# Side-chain changes in a minibinder against ribosomal silencing factor RsfS

The site on bacterial RsfS poses a mixed chemical problem. Aromatic and aliphatic side chains from strands and helices lie among aspartates and polar loops, so a binder must cover nonpolar surface while accommodating the charges beside it. The starting design, a 79-residue minibinder, approaches it with two helices and the loop between them.

Target sequence: MEKIVFLGNAKFLSDQVKIQKIIKKLMDKKAKDIVIIDLRNFNHITDFFIICTCESSNHRKAVIESLEEEMKNLNISILFSDFNPLSQWNVLDLDDVIVHVFEEEARRFYDIEGLWSDAPQIKISENL

Starting binder sequence: QKKEEEKLEIALDLFGLFMYLFLHRFMRKNGLPFPEDMTFRNFLEYSDEYSDVFEKMLKEYGDPFEDIYNRIVEFVEKQ

Modelled complex:
């Protein structure tokens, strides 16, 4: 996977720094199977989905709270934050970027990556 | 592979997410206060109370909404 080299070679996008901060935090919090879906050419309400997998409700809570804290410290707007401990799918809406935090079973069930299979997708490697 | 009941669940939850995203952006753009307890999982429970807002949102986001609806329908049929 060429995730860091690809982002480093991308044109200077307004979202690039925000995405890099999010990816770093997800990796620091041990979220797995991180995917970025580029929705900019699909004429919709957001520019990117970032999808990741956590192992438990406590893990999803830790990831979401850490992202919220970092976005707040960076003065980045949070439109809404959805955490329900009974749900295996939670959403953090950062306006032009939406972060989906799943447990593995729910991620396979909804298959948002499949829903957007015609959009460019970047898989982030843990080795970077 | 998926049963019809599961396909319906996927479609409703995916559709619910995008409806919620449109609604939130519409309300923000128009300076309307967003209910603190509303989420993408329960926003349909607010449909009677917010029916005028939903209608105006659908007028503004008609083409993007139709595109998402068609994408979800096609996607679910392949499941």
């Amino acid at each position: 996977m060429e995730k860091i080299v690809f982002l480093g070679n991308a044109k200077f996008l307004s979202d690039q720094v925000k995405i890099q901060k999010i990816i770093k935090k997800l990796m620091d919090k041990k979220a797995k199977d991180i995917v970025i879906i580029d929705l900019r050419n699909f004429n919709h309400i957001t520019d990117f989905f970032i999808i990741c997998t956590c192992e438990s409700s406590n893990h999803r809570k830790a990831v979401i709270e850490s992202l919220e804290e970092e976005m707040k410290n960076l003065n980045i707007s949070i439109l809404f934050s959805d955490f329900n401990p009974l749900s295996q799918w939670n959403v953090l809406d950062l306006d032009d970027v939406i972060v989906h935090v799943f447990e593995e079973e729910a991620r396979r069930f909804y298959d948002i990556e499949g829903l957007w299979s015609d959009a460019p997708q970047i898989k982030i490697s843990e080795n970077l | 592979q998926k049963k019809e009941e599961e396909k319906l669940e996927i479609a409703l939850d995916l559709f619910g997410l995008f409806m919620y995203l449109f609604l939130h952006r519409f309300m923000r753009k128009n300076g309307l206060p967003f209910p603190e307890d509303m989420t993408f999982r329960n926003f349909l429970e607010y449909s009677d109370e917010y029916s005028d807002v939903f209608e105006k949102m659908l007028k503004e986001y008609g083409d993007p909404f139709e595109d998402i609806y068609n994408r979800i329908v096609e996607f679910v049929e392949k499941q």

All structures and effects on binding described here are estimates from a predictive model, and none has been measured. Mutations are always in the binder, and RsfS residues are marked as the target's. Each design is compared with its parent, the best design up to that point.

## 1. E9D, R25P, R28L and R71E

In the starting binder, E9 touches target F109 and R28 touches target L79. R25 and R71 hydrogen-bond to the target backbone and form salt bridges with target D93 and D118, respectively.

In simulations of the complex, this design is predicted to bind far less favorably than the parent and is dropped. D9, P25 and L28 make no lasting contact, and E71 only grazes target L115. Losing both salt bridges and placing a proline in the first helix are plausible causes, though their effects cannot be separated.

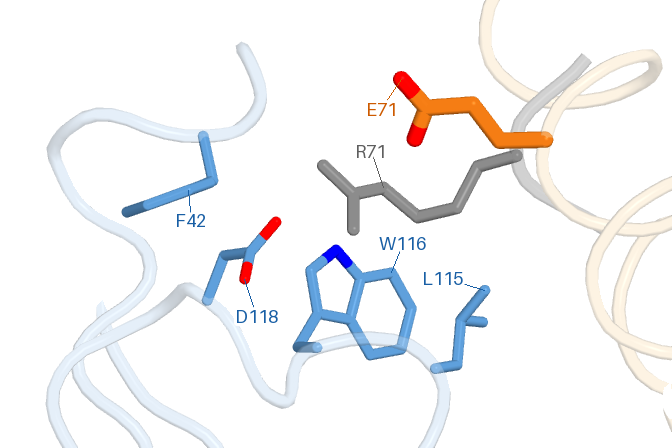
R71E beside target F42, L115, W116 and D118, with the old side chain in gray, the new one in orange and target residues in blue. The close-ups each come from a single predicted structure, whose polar contacts are dashed; some don't hold up in repeat predictions, and the text doesn't count them.

## 2. L17F

L17, in the first helix, rests against target W89.

Predicted binding strength for L17F seems higher than for the parent. F17 keeps the W89 contact and also reaches target V91 and H100, so the larger, flat ring probably covers this strand surface more fully than leucine. L17F is carried forward.

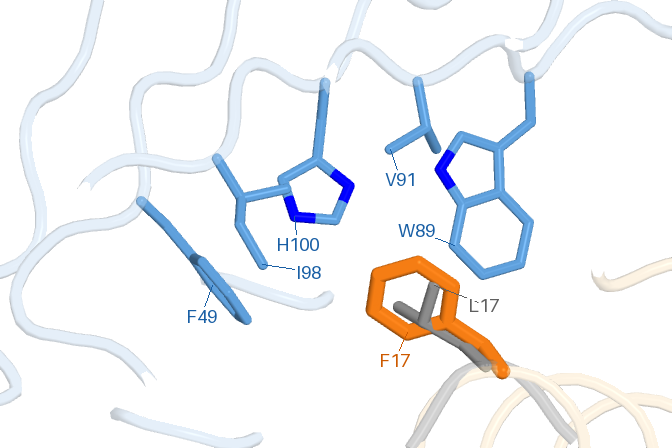
L17F with target F49, W89, V91, I98 and H100.

## 3. I10S, L21M, F22W and R71E

I10 contacts target F109 and Y110, L21 lies against target I45, F80 and I98, and F22 meets target I45. R71 pairs with target D118.

For this combination, the model expects binding to fall sharply, and the parent stays. S10 loses target Y110 and M21 loses target F80, while W22 adds target H44. E71 again forfeits the salt bridge and backbone hydrogen bond. Reversing a charge near an aspartate is a likely liability, but reduced nonpolar contact may also contribute.

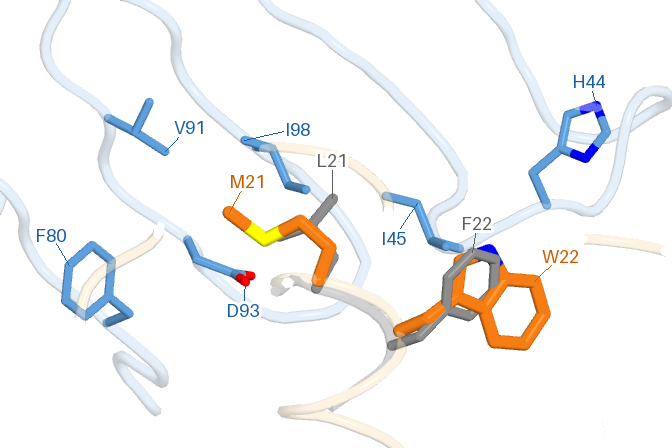
L21M and F22W with target H44, I45, F80, V91, D93 and I98.

## 4. D67E

D67, in the second helix, has no persistent contact with the target.

D67E is expected to leave affinity essentially intact and is not adopted. E67 also makes no lasting contact, which may explain why a longer side chain of the same charge matters little.

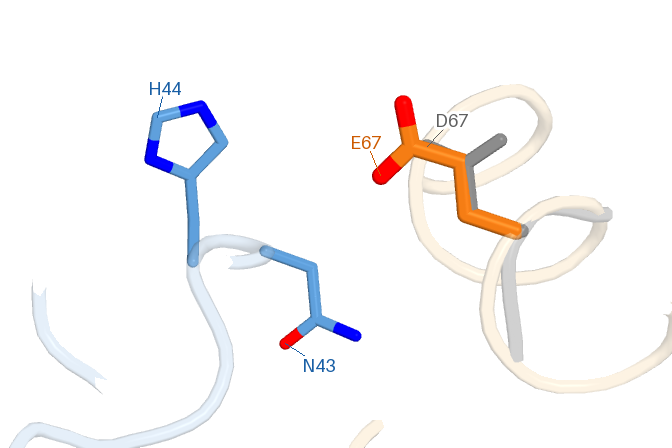
D67E near target N43 and H44.

## 5. P64A

Here P64A is examined, at a second-helix position that brushes target H44.

Predicted binding is about the same, and the parent is retained. A64 touches H44 just as lightly, suggesting that the interface does not depend on the proline ring.

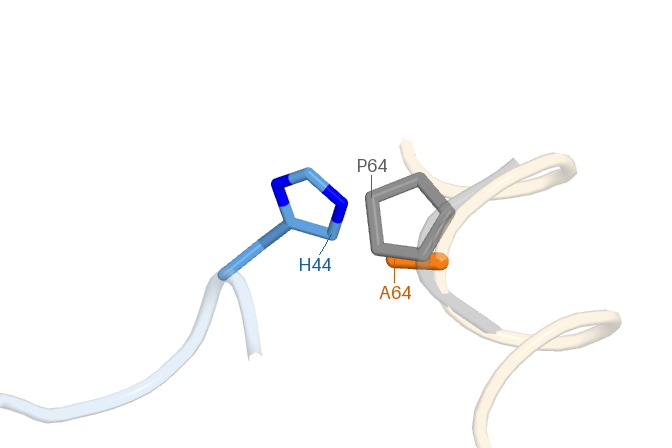
P64A beside target H44.

## 6. K2S, Y20L, F40Y and F75V

K2 touches target F109, and Y20 touches target F80. F40, in the connecting loop, lies against target D82 and V91, while F75 covers target D111, G114 and L115.

With these mutations, the binder's modelled hold on the target loosens, and they are discarded. S2 loses its contact, and Y40 exchanges target V91 for W89, hydrogen-bonding to its backbone. L20 and V75 keep their partners, but binder L21 loses target F80. Replacing two rings with smaller side chains may thin the packing, although no mutation is isolated.

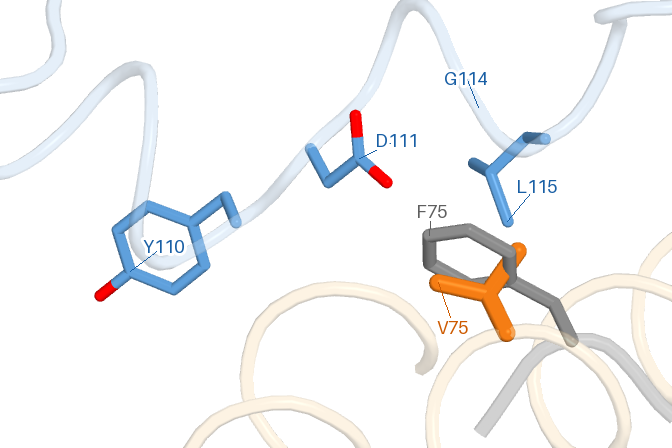
F75V with target Y110, D111, G114 and L115.

## 7. F18E, F22M, T39D and P64A

F18 sits against target F49, L115 and W116, and F22 against target I45. T39 has no lasting contact, and P64 lightly touches target H44.

In simulations, this design is predicted to bind more favorably than the parent, and all four mutations are carried forward. E18 gives up the nonpolar contacts and hydrogen-bonds to target H44. M22 keeps target I45, A64 grazes target N43 and I45, and D39 lies near the like charge of target D82. Elsewhere in the binder, F17 gains target I98 and Y61 gains target I45, while L21 loses I45 and both H24 and R25 lose a backbone hydrogen bond.

The new bond to H44 and the repacking may outweigh these costs. P64A alone made little difference, but no single mutation can be credited.

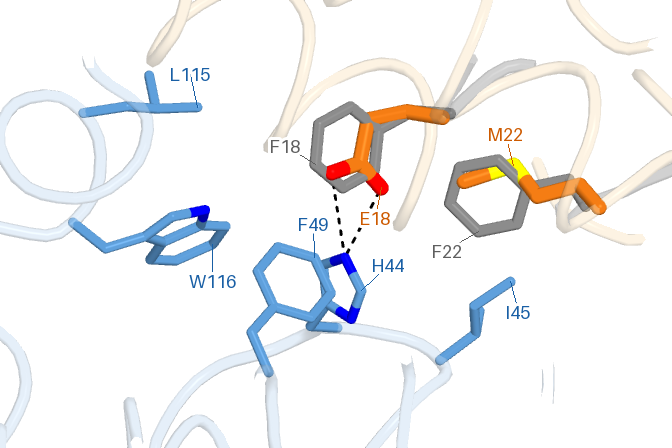
F18E and F22M with target H44, I45, F49, L115 and W116.

## 8. I10L

I10, in the first helix, lies against the rings of target F109 and Y110.

Predicted binding strength for I10L seems level with the parent, which is kept. L10 contacts both rings, although binder L14 loses target I112. Either aliphatic isomer appears to suit this aromatic pair.

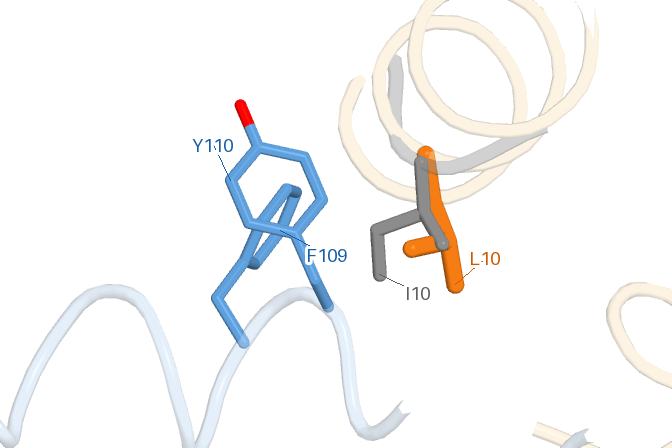
I10L with target F109 and Y110.

## 9. D67E

In the present parent, D67 touches target N43 and hydrogen-bonds to it.

For D67E, the model expects binding to hold, and aspartate stays. E67 preserves both interactions, so the asparagine seems accessible to a carboxylate on either length of side chain.

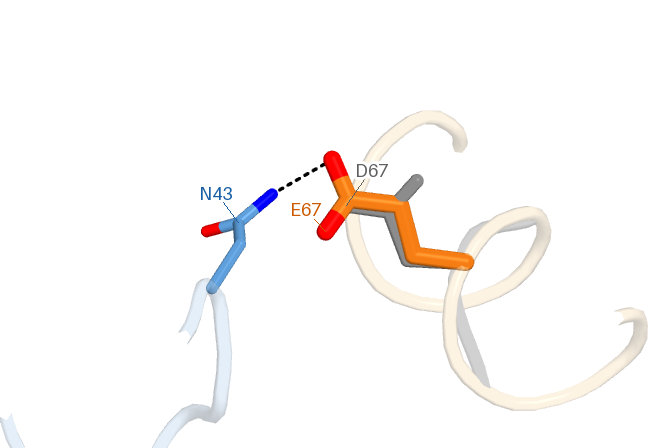
D67E beside target N43.

## 10. E6F, H24R, F40M and R41K

E6 touches target F109, and H24 touches target L79 and F80. F40 contacts target D82, W89 and V91. R41 forms a salt bridge with target D82 and hydrogen-bonds to target S87 and the W89 backbone.

Together these mutations are expected to lower affinity greatly, and none is kept. F6 still meets target F109, while R24 loses target F80 but gains a salt bridge with target D93 and a bond to the D95 backbone. M40 keeps only V91 of its former partners and adds target F80. K41 retains the salt bridge but neither hydrogen bond. The loop may need arginine's several donors and the neighboring ring, which charge alone would not replace.

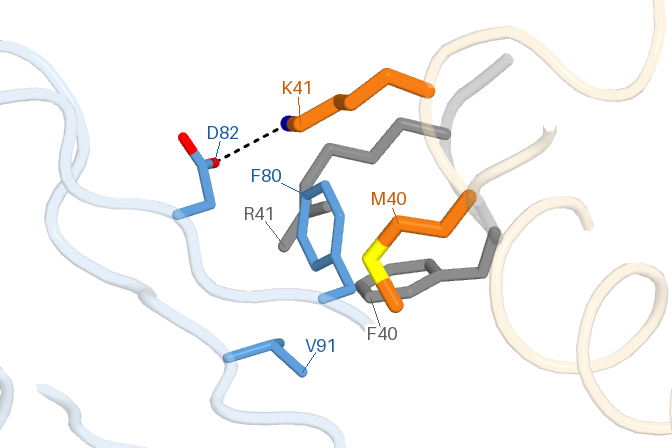
R41K and F40M with target F80, D82 and V91, the old binder laid onto the new pose.

## 11. D13E, L21E, R41M and Q79I

This design alters D13, which hydrogen-bonds to target Y110, and L21, which contacts target F80 and I98. It also replaces R41, the partner of target D82, S87 and W89, and the terminal Q79, which brushes target D111.

Predicted binding is strongly diminished, and the parent stands. E13 touches Y110 without the hydrogen bond, M41 merely grazes target N84, and I79 makes no lasting contact. E21 brings a carboxylate against target I45 and I98 and close to target D93. That repulsion and the loss of R41's polar network are both credible causes.

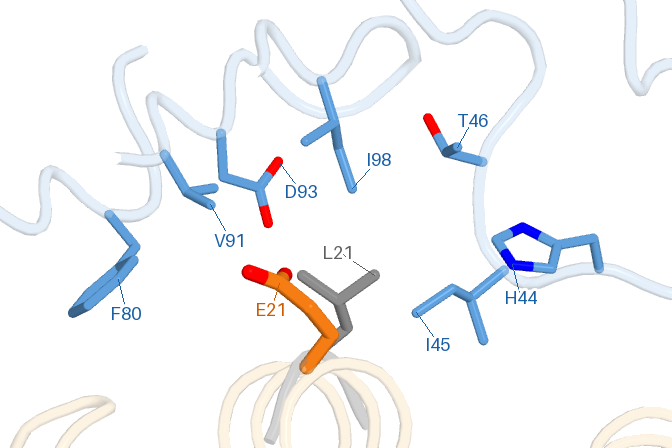
L21E with target H44, I45, T46, F80, V91, D93 and I98.

## 12. I68V

I68, in the second helix, rests on target W116.

With I68V, the modelled hold on the target is essentially unchanged, and isoleucine is retained. The shorter valine only skims W116, while binder F17 gains target F49. Either the weakened contact contributes little or the new one offsets it.

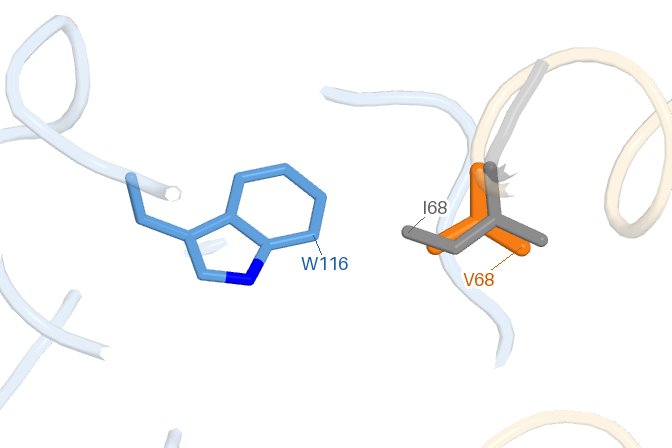
I68V beside target W116.

## 13. V53T

V53 belongs to the second helix and makes no sustained contact with the target.

In simulations, V53T is predicted to bind about as favorably as the parent and is not taken up. T53 also stays clear of the target, probably explaining why its hydroxyl is tolerated. Binder H24 regains its hydrogen bond to the backbone of target L79 without evident benefit.

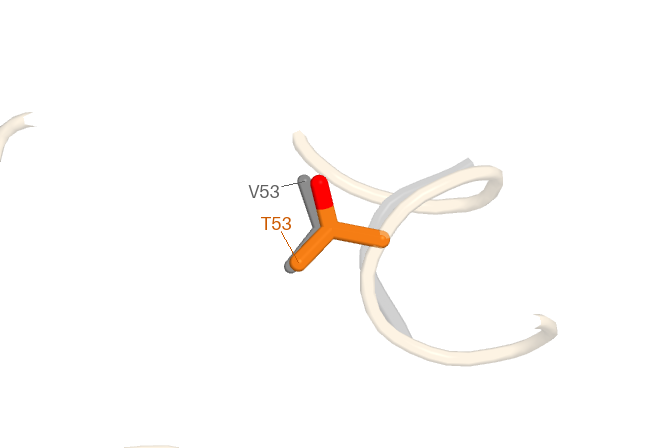
V53T, with no target residue close enough to be drawn.

## 14. F75Y

F75, late in the second helix, covers target D111, G114 and L115.

Predicted binding strength for F75Y seems comparable to the parent's, so phenylalanine stays. Y75 keeps these contacts and adds a hydrogen bond to D111. That bond may only repay the cost of removing water from the two polar groups.

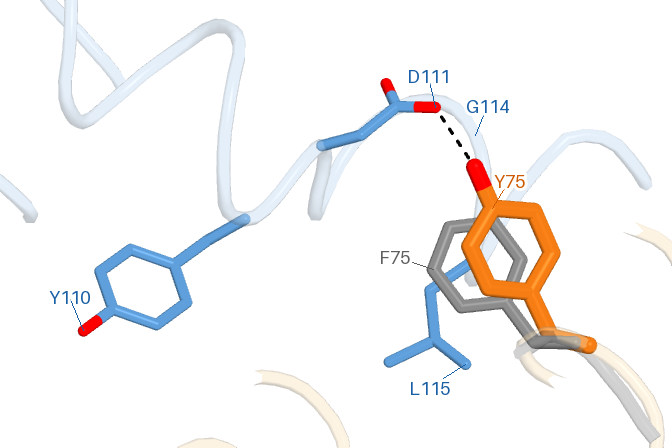
F75Y with target Y110, D111, G114 and L115.

## 15. E9Q

E9, in the first helix, touches target F109.

For E9Q, the model expects binding to remain about level, and the parent is kept. Q9 has no persistent contact, suggesting that neither the charge nor this contact with F109 contributes much.

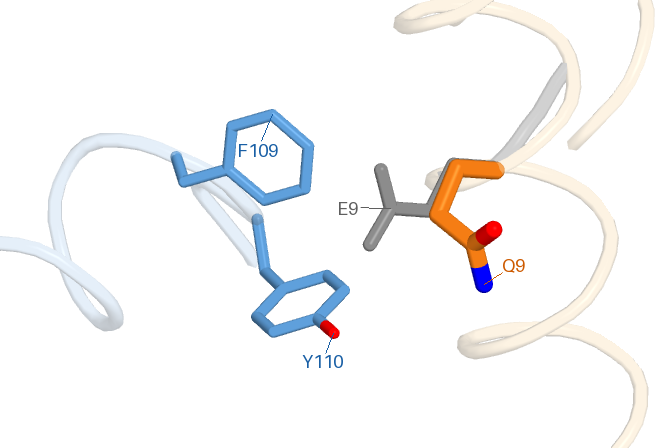
E9Q near target F109 and Y110.

## 16. I10Y, D13H, R41A and R71Y

I10 contacts target F109 and Y110, and D13 hydrogen-bonds to Y110. R41 and R71 form salt bridges with target D82 and D118, respectively, along with hydrogen bonds.

This set is expected to lower affinity substantially and is rejected. Y10 leaves the aromatic pair and hydrogen-bonds to target D111, while H13 touches both rings but loses the bond to Y110. A41 makes no lasting contact. Y71 still lies against target F42, L115 and W116 and bonds to the L115 backbone, but cannot form the salt bridge. Losing both charge pairs may be costly, though the disturbed contacts around target F109 could matter too.

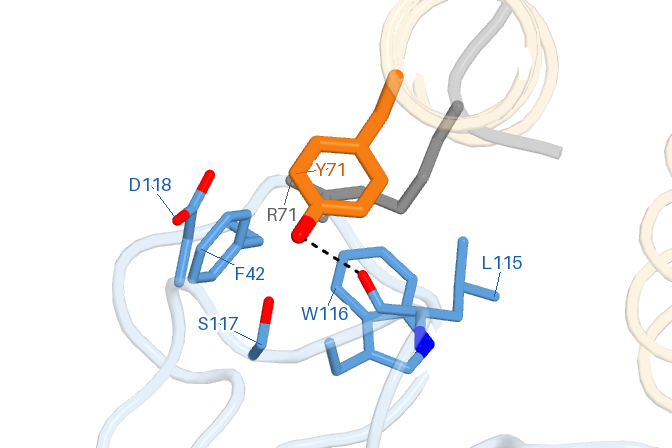
R71Y with target F42, L115, W116, S117 and D118.

## 17. Y20F

Here Y20F is examined, at a first-helix position that contacts target F80.

Predicted binding is largely unaffected, and tyrosine remains. F20 keeps the contact, while binder L21 shifts from target F80 to I45. The hydroxyl appears dispensable.

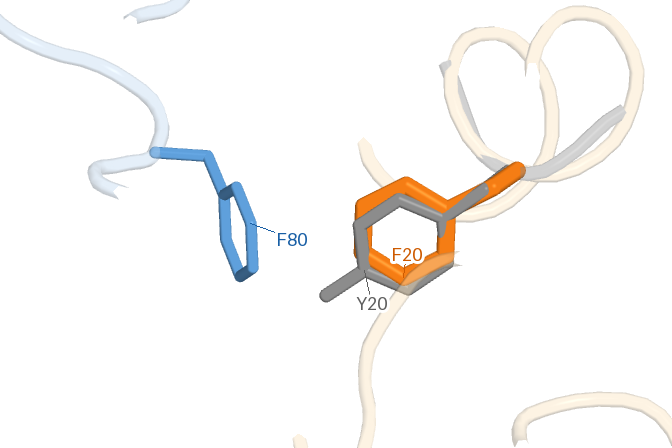
Y20F beside target F80.

## 18. I10L, D13E, I72D and F75Y

I10 and D13 both meet target Y110, with I10 also touching target F109. I72 and F75 both rest on target L115.

With these mutations, the modelled hold on the target weakens, and they are not kept. L10 and Y75 retain their partners, and Y75 again bonds to target D111. E13 keeps the hydrogen bond to Y110 this time, whereas D72 only grazes L115. Because I10L and F75Y were each neutral alone, a charge beside the target's leucine is the likeliest cause, although D13E or a combined effect cannot be excluded.

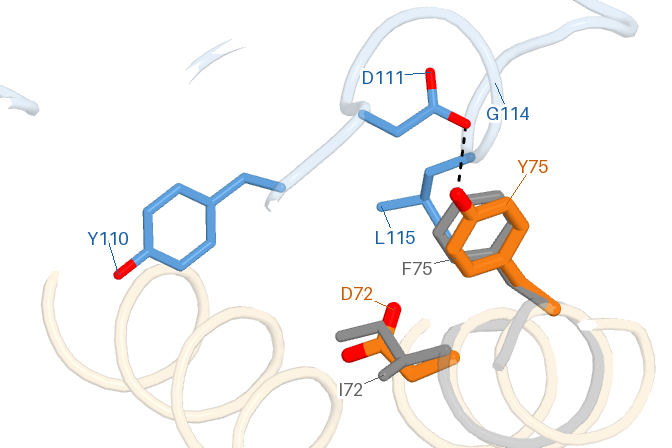
F75Y and I72D with target Y110, D111, G114 and L115.

## The resulting binder and what the site favors

The best design overall is design 7, which carries L17F, F18E, F22M, T39D and P64A. It is predicted to bind better than the starting binder, and its interface is modelled with confidence.

Final binder sequence: QKKEEEKLEIALDLFGFEMYLMLHRFMRKNGLPFPEDMDFRNFLEYSDEYSDVFEKMLKEYGDAFEDIYNRIVEFVEKQ

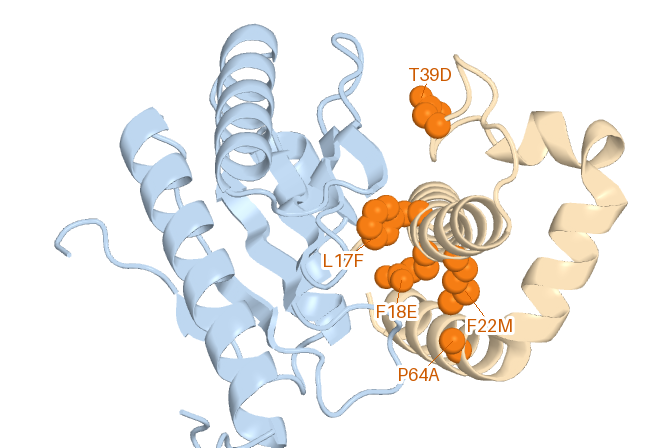
The whole final complex, with the target in pale blue, the binder in pale orange and side chains that differ from the start as orange spheres.

The predictions favor an aromatic ring at binder position 17, spanning target W89, V91, I98 and H100; L17F is the only gain traced to one mutation. Nonpolar side chains accompany it: leucine at 21 against target F80 and I98, isoleucine or leucine at 10 against target F109 and Y110, and isoleucine at 72 against target L115. Phenylalanine and tyrosine serve equally at 20 and 75. Glutamate at 18, bonded to target H44, and methionine at 22 are favored as part of a group of mutations.

The favored polar contacts come from binder R25, R41 and R71, which pair with target D93, D82 and D118 while also hydrogen-bonding to the backbone, and from binder D13 at target Y110. Every design that replaces one of these arginines is predicted to bind far worse, although each carries other mutations too. With the same caveat, the predictions argue against acidic side chains at 21, 71 and 72 and proline at 25. The mild substitutions tried at 9, 53, 64, 67 and 68 are tolerated but bring no predicted gain on their own.